Designing a nanobody against ribosomal protein eL18

The surface this nanobody covers is made of helices, strands and loops, with charged side chains scattered among hydrophobic ones. It belongs to the large ribosomal subunit protein eL18 from an unclassified Candidatus Bathyarchaeota archaeon.

Target sequence: MSPRRIRSTNPELVRLIRLLKKKARENSAAIWRDLAERLSKPKRRRIAVNLSRLNRYTKGDDTVVVPGKVLGAGSIDHPVKVAAFAFSEQARLKIIKAKGKCITIPELIEMNPKGTNVKIIG

Starting nanobody (VHH) sequence: EVQLVESGGGVVQPGGSLRLSCAASGFTIRPYFMYWYRQAAGIERELIASIGILGTANYVDSVKGRFTISRDNSENTMYLQMNSLRAEDTGLYYCAAEKASKNSASTDDLDYWGQGTLVTVSS

This is the structural model for those sequences.
Amino acid sequence: MSPRRIRSTNPELVRLIRLLKKKARENSAAIWRDLAERLSKPKRRRIAVNLSRLNRYTKGDDTVVVPGKVLGAGSIDHPVKVAAFAFSEQARLKIIKAKGKCITIPELIEMNPKGTNVKIIG
Amino acid sequence: EVQLVESGGGVVQPGGSLRLSCAASGFTIRPYFMYWYRQAAGIERELIASIGILGTANYVDSVKGRFTISRDNSENTMYLQMNSLRAEDTGLYYCAAEKASKNSASTDDLDYWGQGTLVTVSS
């Protein structure tokens, strides 16, 4: 069901979903609509991705987006630029220690409006 | 010529405050992620804070709650407000910049580095 009425009471998530839909249209970039749909799912189906999964499916210098929360379980041994809705503090610290970057999804859109070479994990 | 120039370092007593500035010339900081690094004597340079192109700040645990990173794109300058300073905060403070669109995350790939400003916290 897309586009779907937003049912979340989290105003930050609501604003992000609306931004993604707007930017998908403005940039003719299906990746942002895909993310908006994934983030619109009910809370029980929302994505959480741990560092072991990020480590397994990325290479050094990859740019990835997680449509959900990045959790600190596991480890990551190479630099990755990670955009997500949220990071646990442990995840943030471990990504930074591996010389990677934690960014917001709005920042990812600003720096890469068409989403070229961005992997979705989750 | 492209430069990052840090200023605002000095000698301060424990519990004191300093405000560091990182002024850029030869490029505009707007599309750049900006970073503060610290190097204490005899150890490797460490990242302590970063600020994204839309102003989202990240901090390491040792400075969180005490330091505030900010940027002013119209002044082409990044800042670090350092409060509640401790002896372990003593070191050279470097700013660095990396273009946000750059497809690399390693410290060896940061585009620009400053020369550092010395902060000494002593009683």
């Amino acid at each position: 069901m897309s586009p779907r009425r937003i049912r979340s009471t989290n105003p930050e998530l609501v604003r992000l979903i609306r931004l993604l839909k707007k930017k998908a249209r403005e940039n003719s970039a299906a990746i942002w609509r895909d993310l908006a749909e994934r983030l619109s799912k009910p809370k029980r189906r929302r994505i959480a991705v741990n560092l072991s999964r990020l480590n397994r499916y990325t290479k050094g210098d990859d740019t990835v987006v997680v449509p959900g929360k990045v959790l600190g379980a596991g480890s990551i041994d190479h630099p990755v630029k990670v955009a997500a809705f949220a990071f646990s503090e442990q995840a943030r610290l471990k990504i930074i220690k591996a010389k990677g970057k934690c960014i917001t999804i709005p920042e990812l859109i600003e720096m890469n409006p068409k989403g070229t070479n961005v992997k979705i994990i989750g | 010529e492209v430069q990052l120039v840090e200023s605002g370092g000095g000698v301060v007593q424990p519990g004191g405050s300093l405000r560091l500035s990182c002024a850029a010339s030869g490029f505009t900081i707007r599309p750049y992620f900006m970073y503060w690094y610290r190097q204490a004597a005899g150890i490797e340079r460490e990242l302590i804070a970063s600020i994204g192109i839309l102003g989202t700040a990240n901090y390491v645990d040792s400075v969180k709650g005490r330091f505030t990173i900010s940027r002013d794109n119209s002044e082409n300058t990044m800042y670090l407000q350092m409060n509640s300073l401790r002896a372990e905060d003593t070191g050279l403070y470097y700013c660095a910049a990396e273009k946000a669109s750059k497809n690399s995350a390693s410290t060896d790939d940061l585009d620009y580095w400053g020369q550092g400003t010395l902060v000494t916290v002593s009683s």

All structures and outcomes here come from computer models, and none has been checked by experiment. Each candidate makes one replacement in the working design, the best binder so far, and is compared with it. Residues are numbered sequentially along each chain, not by an antibody scheme.

1. Binder Ser106, in CDR3, only grazes target Asp61, Pro79 and Lys99. What does S106N do? Prediction: Predicted binding is essentially unchanged, and the working design keeps serine. Asn106 rests against target Pro79, but the closer contact seems to bring no net benefit.

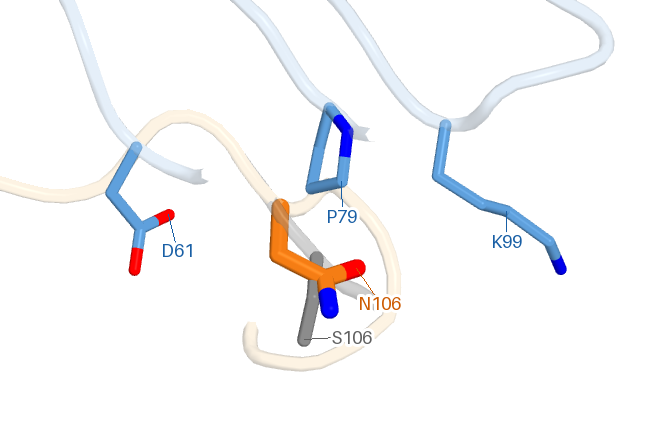
S106N beside target Asp61, Pro79 and Lys99, with the old side chain gray, the new one orange and target residues blue. Dashes in these pictures mark polar contacts in a single prediction; the description keeps to bonds found in a majority of the models.

2. Binder Asn103, also in CDR3, lightly brushes target Asp61. How does N103P fare? Prediction: Predicted affinity holds about level, so the replacement is dropped. Pro103 sits at the fringe of target Asp61 and Thr63, and binder Ala105 gains a backbone hydrogen bond to target Lys101. The loop apparently accepts a rigid residue here and does not need the amide side chain.

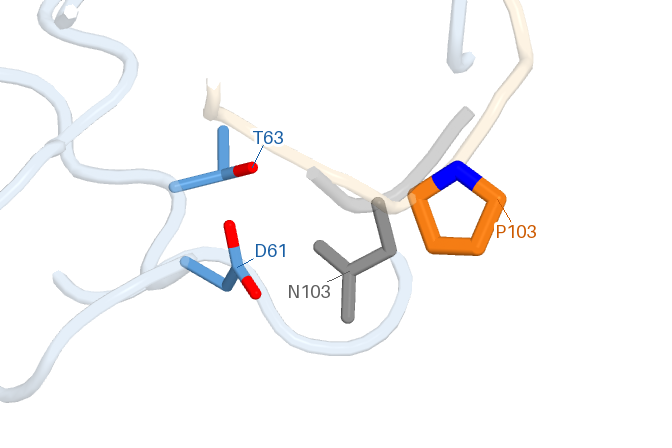
N103P with target Asp61 and Thr63.

3. Binder Ser101 in CDR3 makes marginal contact with target Met111. What follows from S101F? Prediction: Predicted affinity falls, and serine stays. The complex cannot be modelled with confidence, so its contacts are unknown. Phenylalanine often pairs well with methionine, but there may be too little room for a ring here.

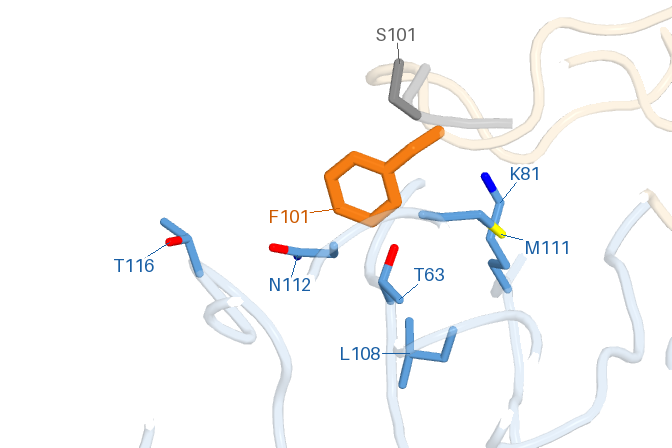
S101F among target residues including Thr63, Lys81 and Met111.

4. What if binder Asn103, in faint contact with target Asp61, takes on a charge through N103D? Prediction: The replacement is predicted to impair binding and is set aside. Asp103 still skims target Asp61. Binder Ala100 loses its backbone hydrogen bond to target Lys81, while binder Lys64 settles against target Glu89. Repulsion between the two aspartates may disturb the loop.

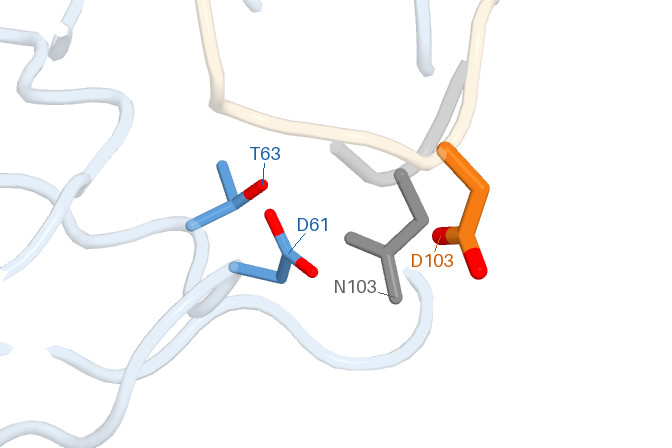
N103D with target Asp61 and Thr63.

5. Binder Ala105 in CDR3 lies against target Pro79 and hydrogen-bonds through its backbone to target Asp61. What is the effect of A105L? Prediction: Predicted binding is greatly reduced, and alanine remains. No reliable arrangement of the complex emerges. With the backbone so close to the target, a branched leucine probably cannot fit without displacing the loop.

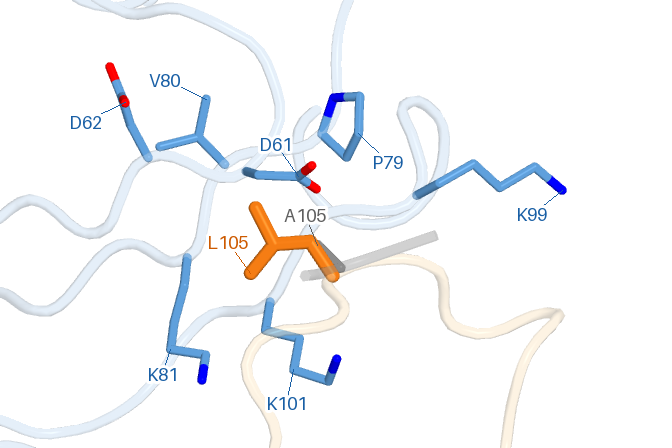
A105L among target residues including Asp61, Pro79, Val80 and Lys81.

6. Binder Ile53 in CDR2 leans on target Glu107, Glu110 and Met111, and its backbone hydrogen-bonds to that same Glu107. How does I53N compare? Prediction: Predicted affinity decreases sharply, so isoleucine is retained. The binder's placement becomes uncertain. A polar amide is likely a poor substitute for a hydrophobic side chain that covers methionine and the carbon stems of two glutamates.

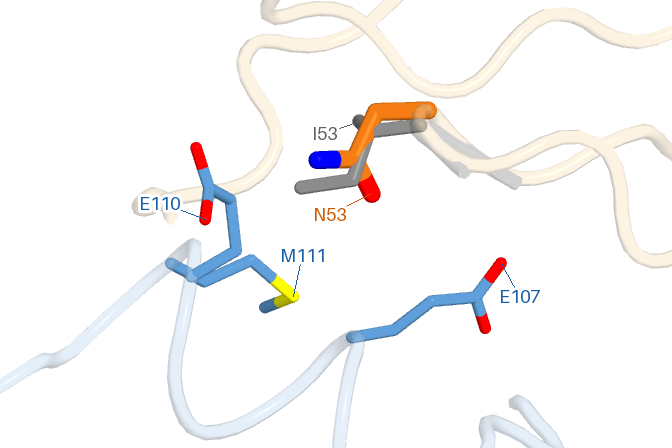
I53N with target Glu107, Glu110 and Met111.

7. Binder Gly52 in CDR2 just reaches target Glu107. What comes of adding a methyl group with G52A? Prediction: Predicted affinity rises substantially, and G52A enters the working design. Ala52 itself only brushes target Ile103 and Glu107. A backbone hydrogen bond to that glutamate passes from binder Ile53 to Gly55, binder Asn58 packs against target Arg92, and the binder's Ala105 backbone bonds to target Lys101. Alanine is less flexible than glycine, so it may steady CDR2 in a shape that suits the target.

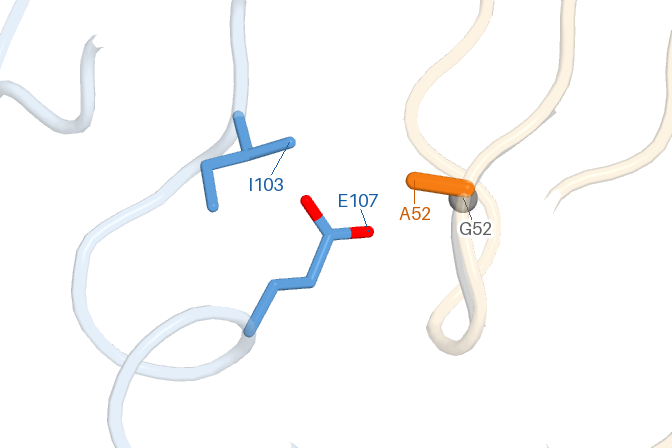
G52A with target Ile103 and Glu107.

8. The binder's Lys99, in CDR3, has no consistent contact with the target. Does K99L make a difference? Prediction: Predicted binding is about the same, and lysine stays. Leu99 finds no lasting partner either, which probably explains why trading a charge for a hydrophobic group matters so little.

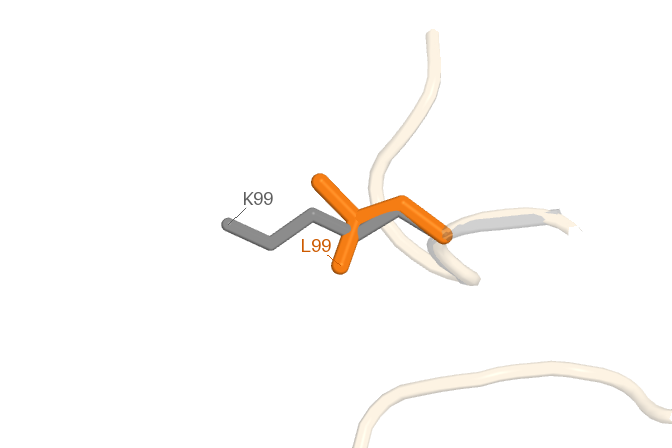
K99L, with no target residue near enough to be drawn.

9. Binder Phe33 in CDR1 packs against target Lys101 and Ile103. What happens when F33Y adds a hydroxyl? Prediction: Predicted affinity decreases, and phenylalanine is kept. Tyr33 touches the same residues, but binder Ala100 and Lys102 lose their backbone hydrogen bonds to target Lys81. The hydroxyl may be awkward to accommodate and nudge CDR3, though the lost bonds need not be the cause.

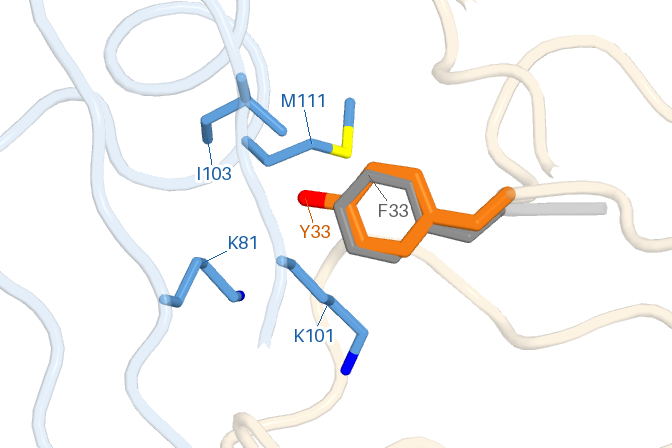
F33Y with target Lys81, Lys101, Ile103 and Met111.

10. Binder Tyr35 in CDR1 grazes target Lys101. What happens when Y35F removes a hydroxyl? Prediction: There is no clear change in predicted affinity, so tyrosine remains. Phe35 packs against target Lys101, whose backbone hydrogen-bond partner on the binder switches from Ser104 to Ser106. The hydroxyl appears dispensable when the ring is preserved.

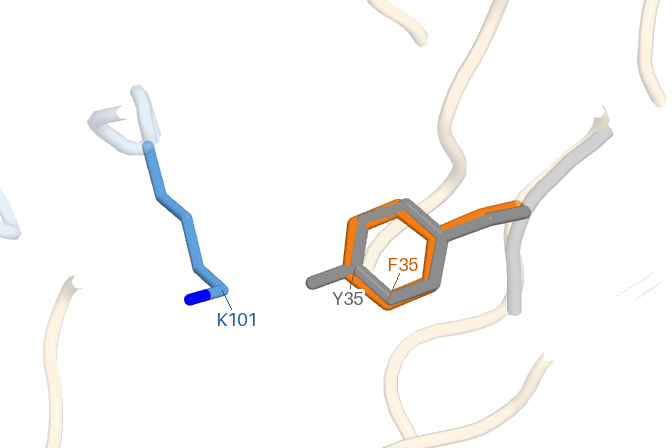
Y35F with target Lys101.

11. Binder Leu110 in CDR3 makes no persistent target contact. What does shortening it with L110V do? Prediction: Predicted binding is greatly improved, and L110V joins G52A in the working design. Val110 also stays clear of the target. Binder Ala100 and Lys102 lose their backbone hydrogen bonds to target Lys81, and binder Ser104 loses its hydrogen bond to target Asp61. These contacts do not explain the gain; an indirect effect on the shape of CDR3 is one possibility.

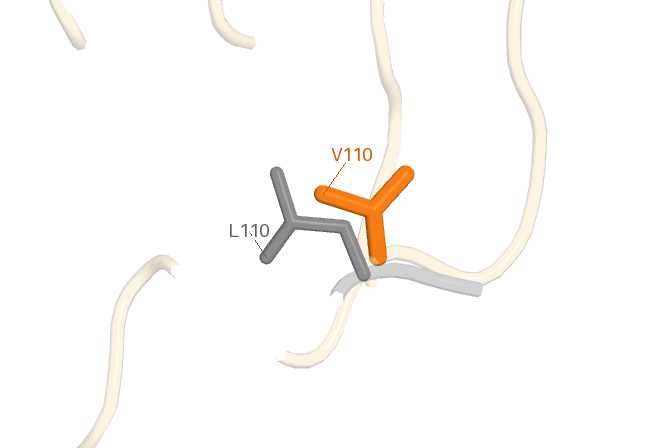
L110V, with no target residue near enough to be drawn.

12. In the working design, binder Thr56 of CDR2 hydrogen-bonds to target Glu107 through both backbone and side chain. How does T56R fare? Prediction: Predicted affinity falls steeply, and threonine stays. The model gives no dependable placement. Although arginine complements the glutamate's charge, it is probably too long to reproduce threonine's close hydrogen bonding.

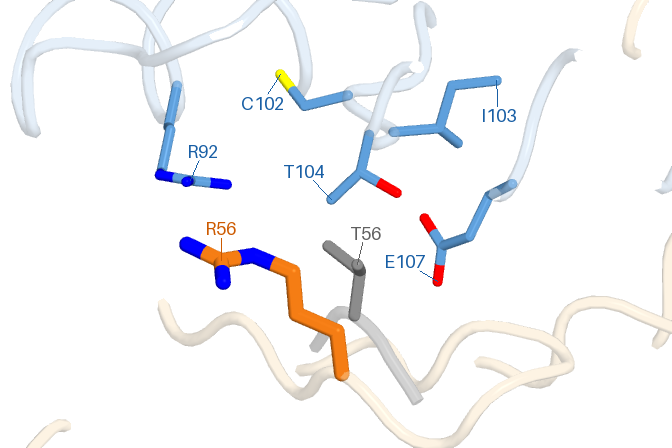
T56R among target residues including Arg92, Thr104 and Glu107.

13. Binder Ala105 now nestles against target Asp61, Val80 and Lys81, with its backbone still bonded to that aspartate. What does A105H bring? Prediction: It is predicted to impair binding severely and is not kept. His105 hydrogen-bonds to the backbone of target Gly60 and lies against target Gly60, Asp61 and Pro79, in place of alanine's contact pattern. Together with the leucine result, this suggests a site that suits only a small side chain.

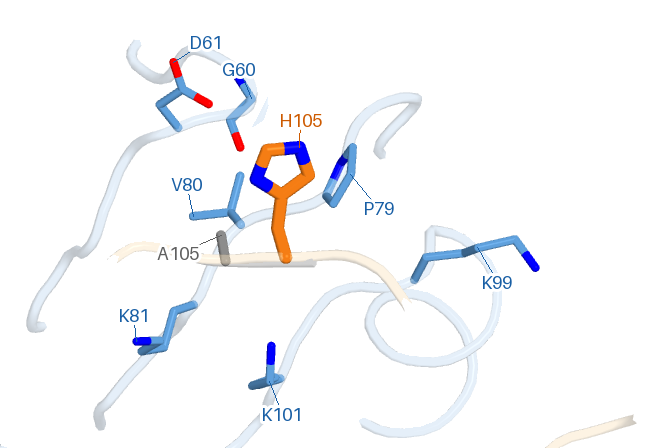
A105H among target residues including Gly60, Asp61, Pro79 and Val80.

14. Binder Asn103 now brushes target Thr63 rather than Asp61. What does N103D do in this setting? Prediction: This time predicted binding is roughly unchanged, and asparagine remains. Asp103 has only glancing contact with target Thr63 and Asn117. Its charge may cost less away from target Asp61, an example of how a replacement's effect can depend on the rest of the design.

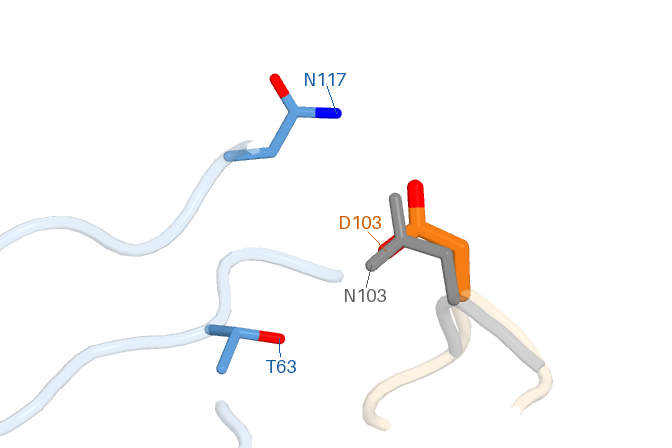
N103D with target Thr63 and Asn117.

15. Binder Tyr35 still sits at the edge of target Lys101. What is the result of Y35R? Prediction: A large decrease in predicted affinity leaves tyrosine in place. No trustworthy structure is obtained. Since phenylalanine is tolerated, the likely trouble is the loss of the ring, a positive charge beside the target lysine, or both.

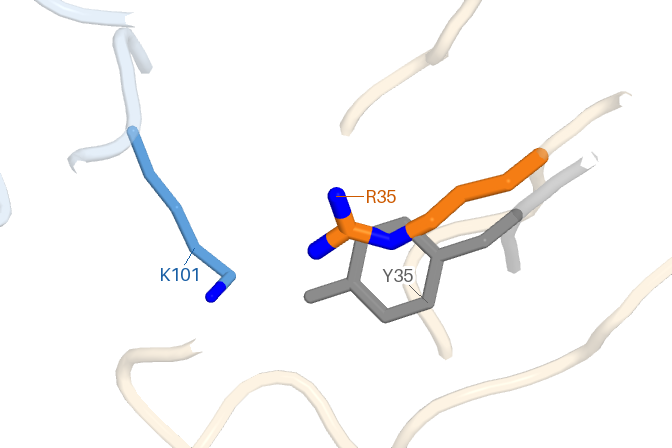
Y35R with target Lys101.

16. Binder Ser101 continues to skim target Met111. How does S101F behave with G52A and L110V present? Prediction: Predicted binding is strongly reduced, and serine is again retained. As before, the binder cannot be placed confidently. A setback in both backgrounds supports the inference that this part of CDR3 has no room for a bulky ring.

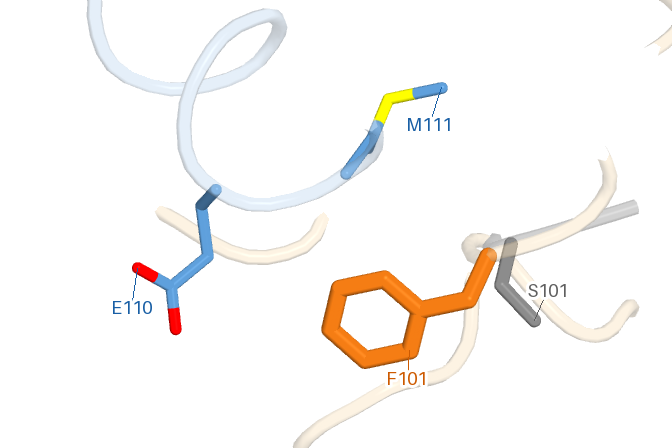
S101F with target Glu110 and Met111.

17. Binder Thr107 in CDR3 shares a backbone-to-backbone hydrogen bond with target Lys99 and rests on target Lys101. What does T107D do near these lysines? Prediction: Predicted affinity falls markedly, so threonine stays. Asp107 packs against target Lys99 without the backbone bond. Binder Asp108 loses its packing and salt bridge with that lysine, and binder Ser106 its packing with target Pro79. The loop's fit seems to matter more than an added complementary charge.

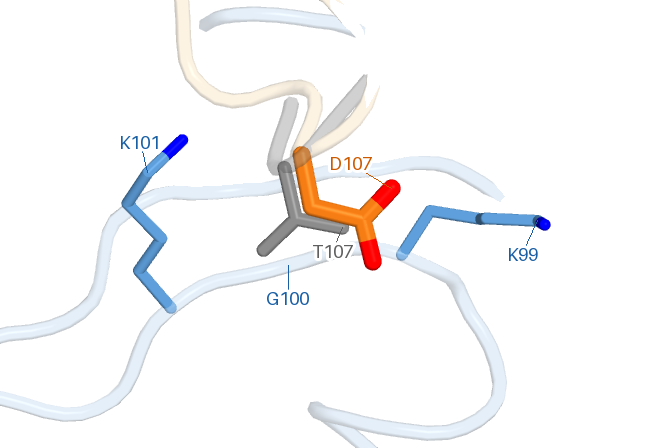
T107D with target Lys99, Gly100 and Lys101.

18. Binder Asp108 in CDR3 lies against target Lys99 and forms a salt bridge with it. What follows from D108I? Prediction: Predicted binding is much reduced, and aspartate is kept. Ile108 merely grazes target Lys101. Binder Ser106 picks up contacts with target Asp61, Asp62 and Val80, but binder Ser104 loses its backbone bond to target Lys101, and binder Ala105 loses its bond to target Asp61 and its packing with Val80. The salt bridge probably helps hold this stretch in register.

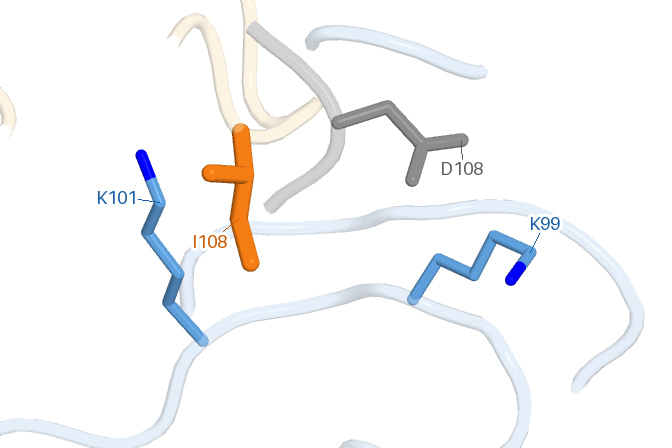
D108I with target Lys99 and Lys101.

The best design overall is G52A+L110V, with a confidently modelled interface and predicted binding far better than at the start.

Final sequence: EVQLVESGGGVVQPGGSLRLSCAASGFTIRPYFMYWYRQAAGIERELIASIAILGTANYVDSVKGRFTISRDNSENTMYLQMNSLRAEDTGLYYCAAEKASKNSASTDDVDYWGQGTLVTVSS

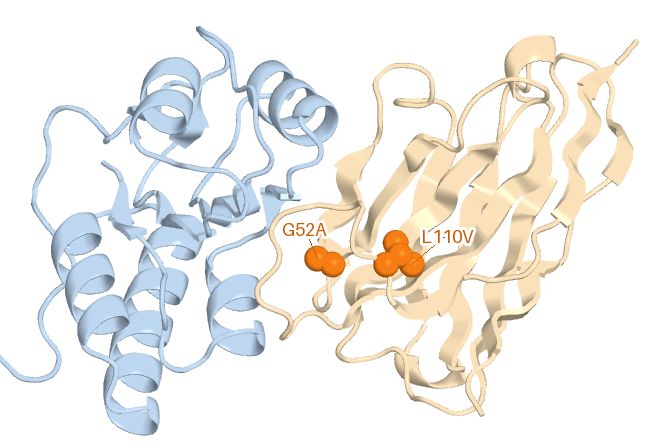
The whole final complex, with the target pale blue, the binder pale orange and the G52A+L110V side chains as orange spheres.

The predictions favor a binder that offers hydrophobic side chains to the patch around target Ile103 and Met111, through binder Phe33, Ile53 and Ala100. Added polarity at binder positions 33 and 53 is disfavored. Target Glu107 is held by the CDR2 backbone and the short hydroxyl side chain of Thr56, with alanine preferred to glycine at nearby position 52. In CDR3, the predictions favor small residues at 101 and 105, threonine at 107, and aspartate at 108 to pair with target Lys99. Valine is preferred to leucine at binder position 110, although it makes no steady contact.

Binder Asn58 also hydrogen-bonds to target Arg92, and binder Lys64 and Glu98 form salt bridges with target Glu89 and Lys101 respectively, but no candidate tests their importance. Binder positions 99, 103 and 106 look more forgiving, as does 35 if it stays aromatic. The predictions argue against adding bulk where the loops lie close to the target, placing like charges together, and giving up a fitted hydrogen bond merely because an opposite charge is nearby.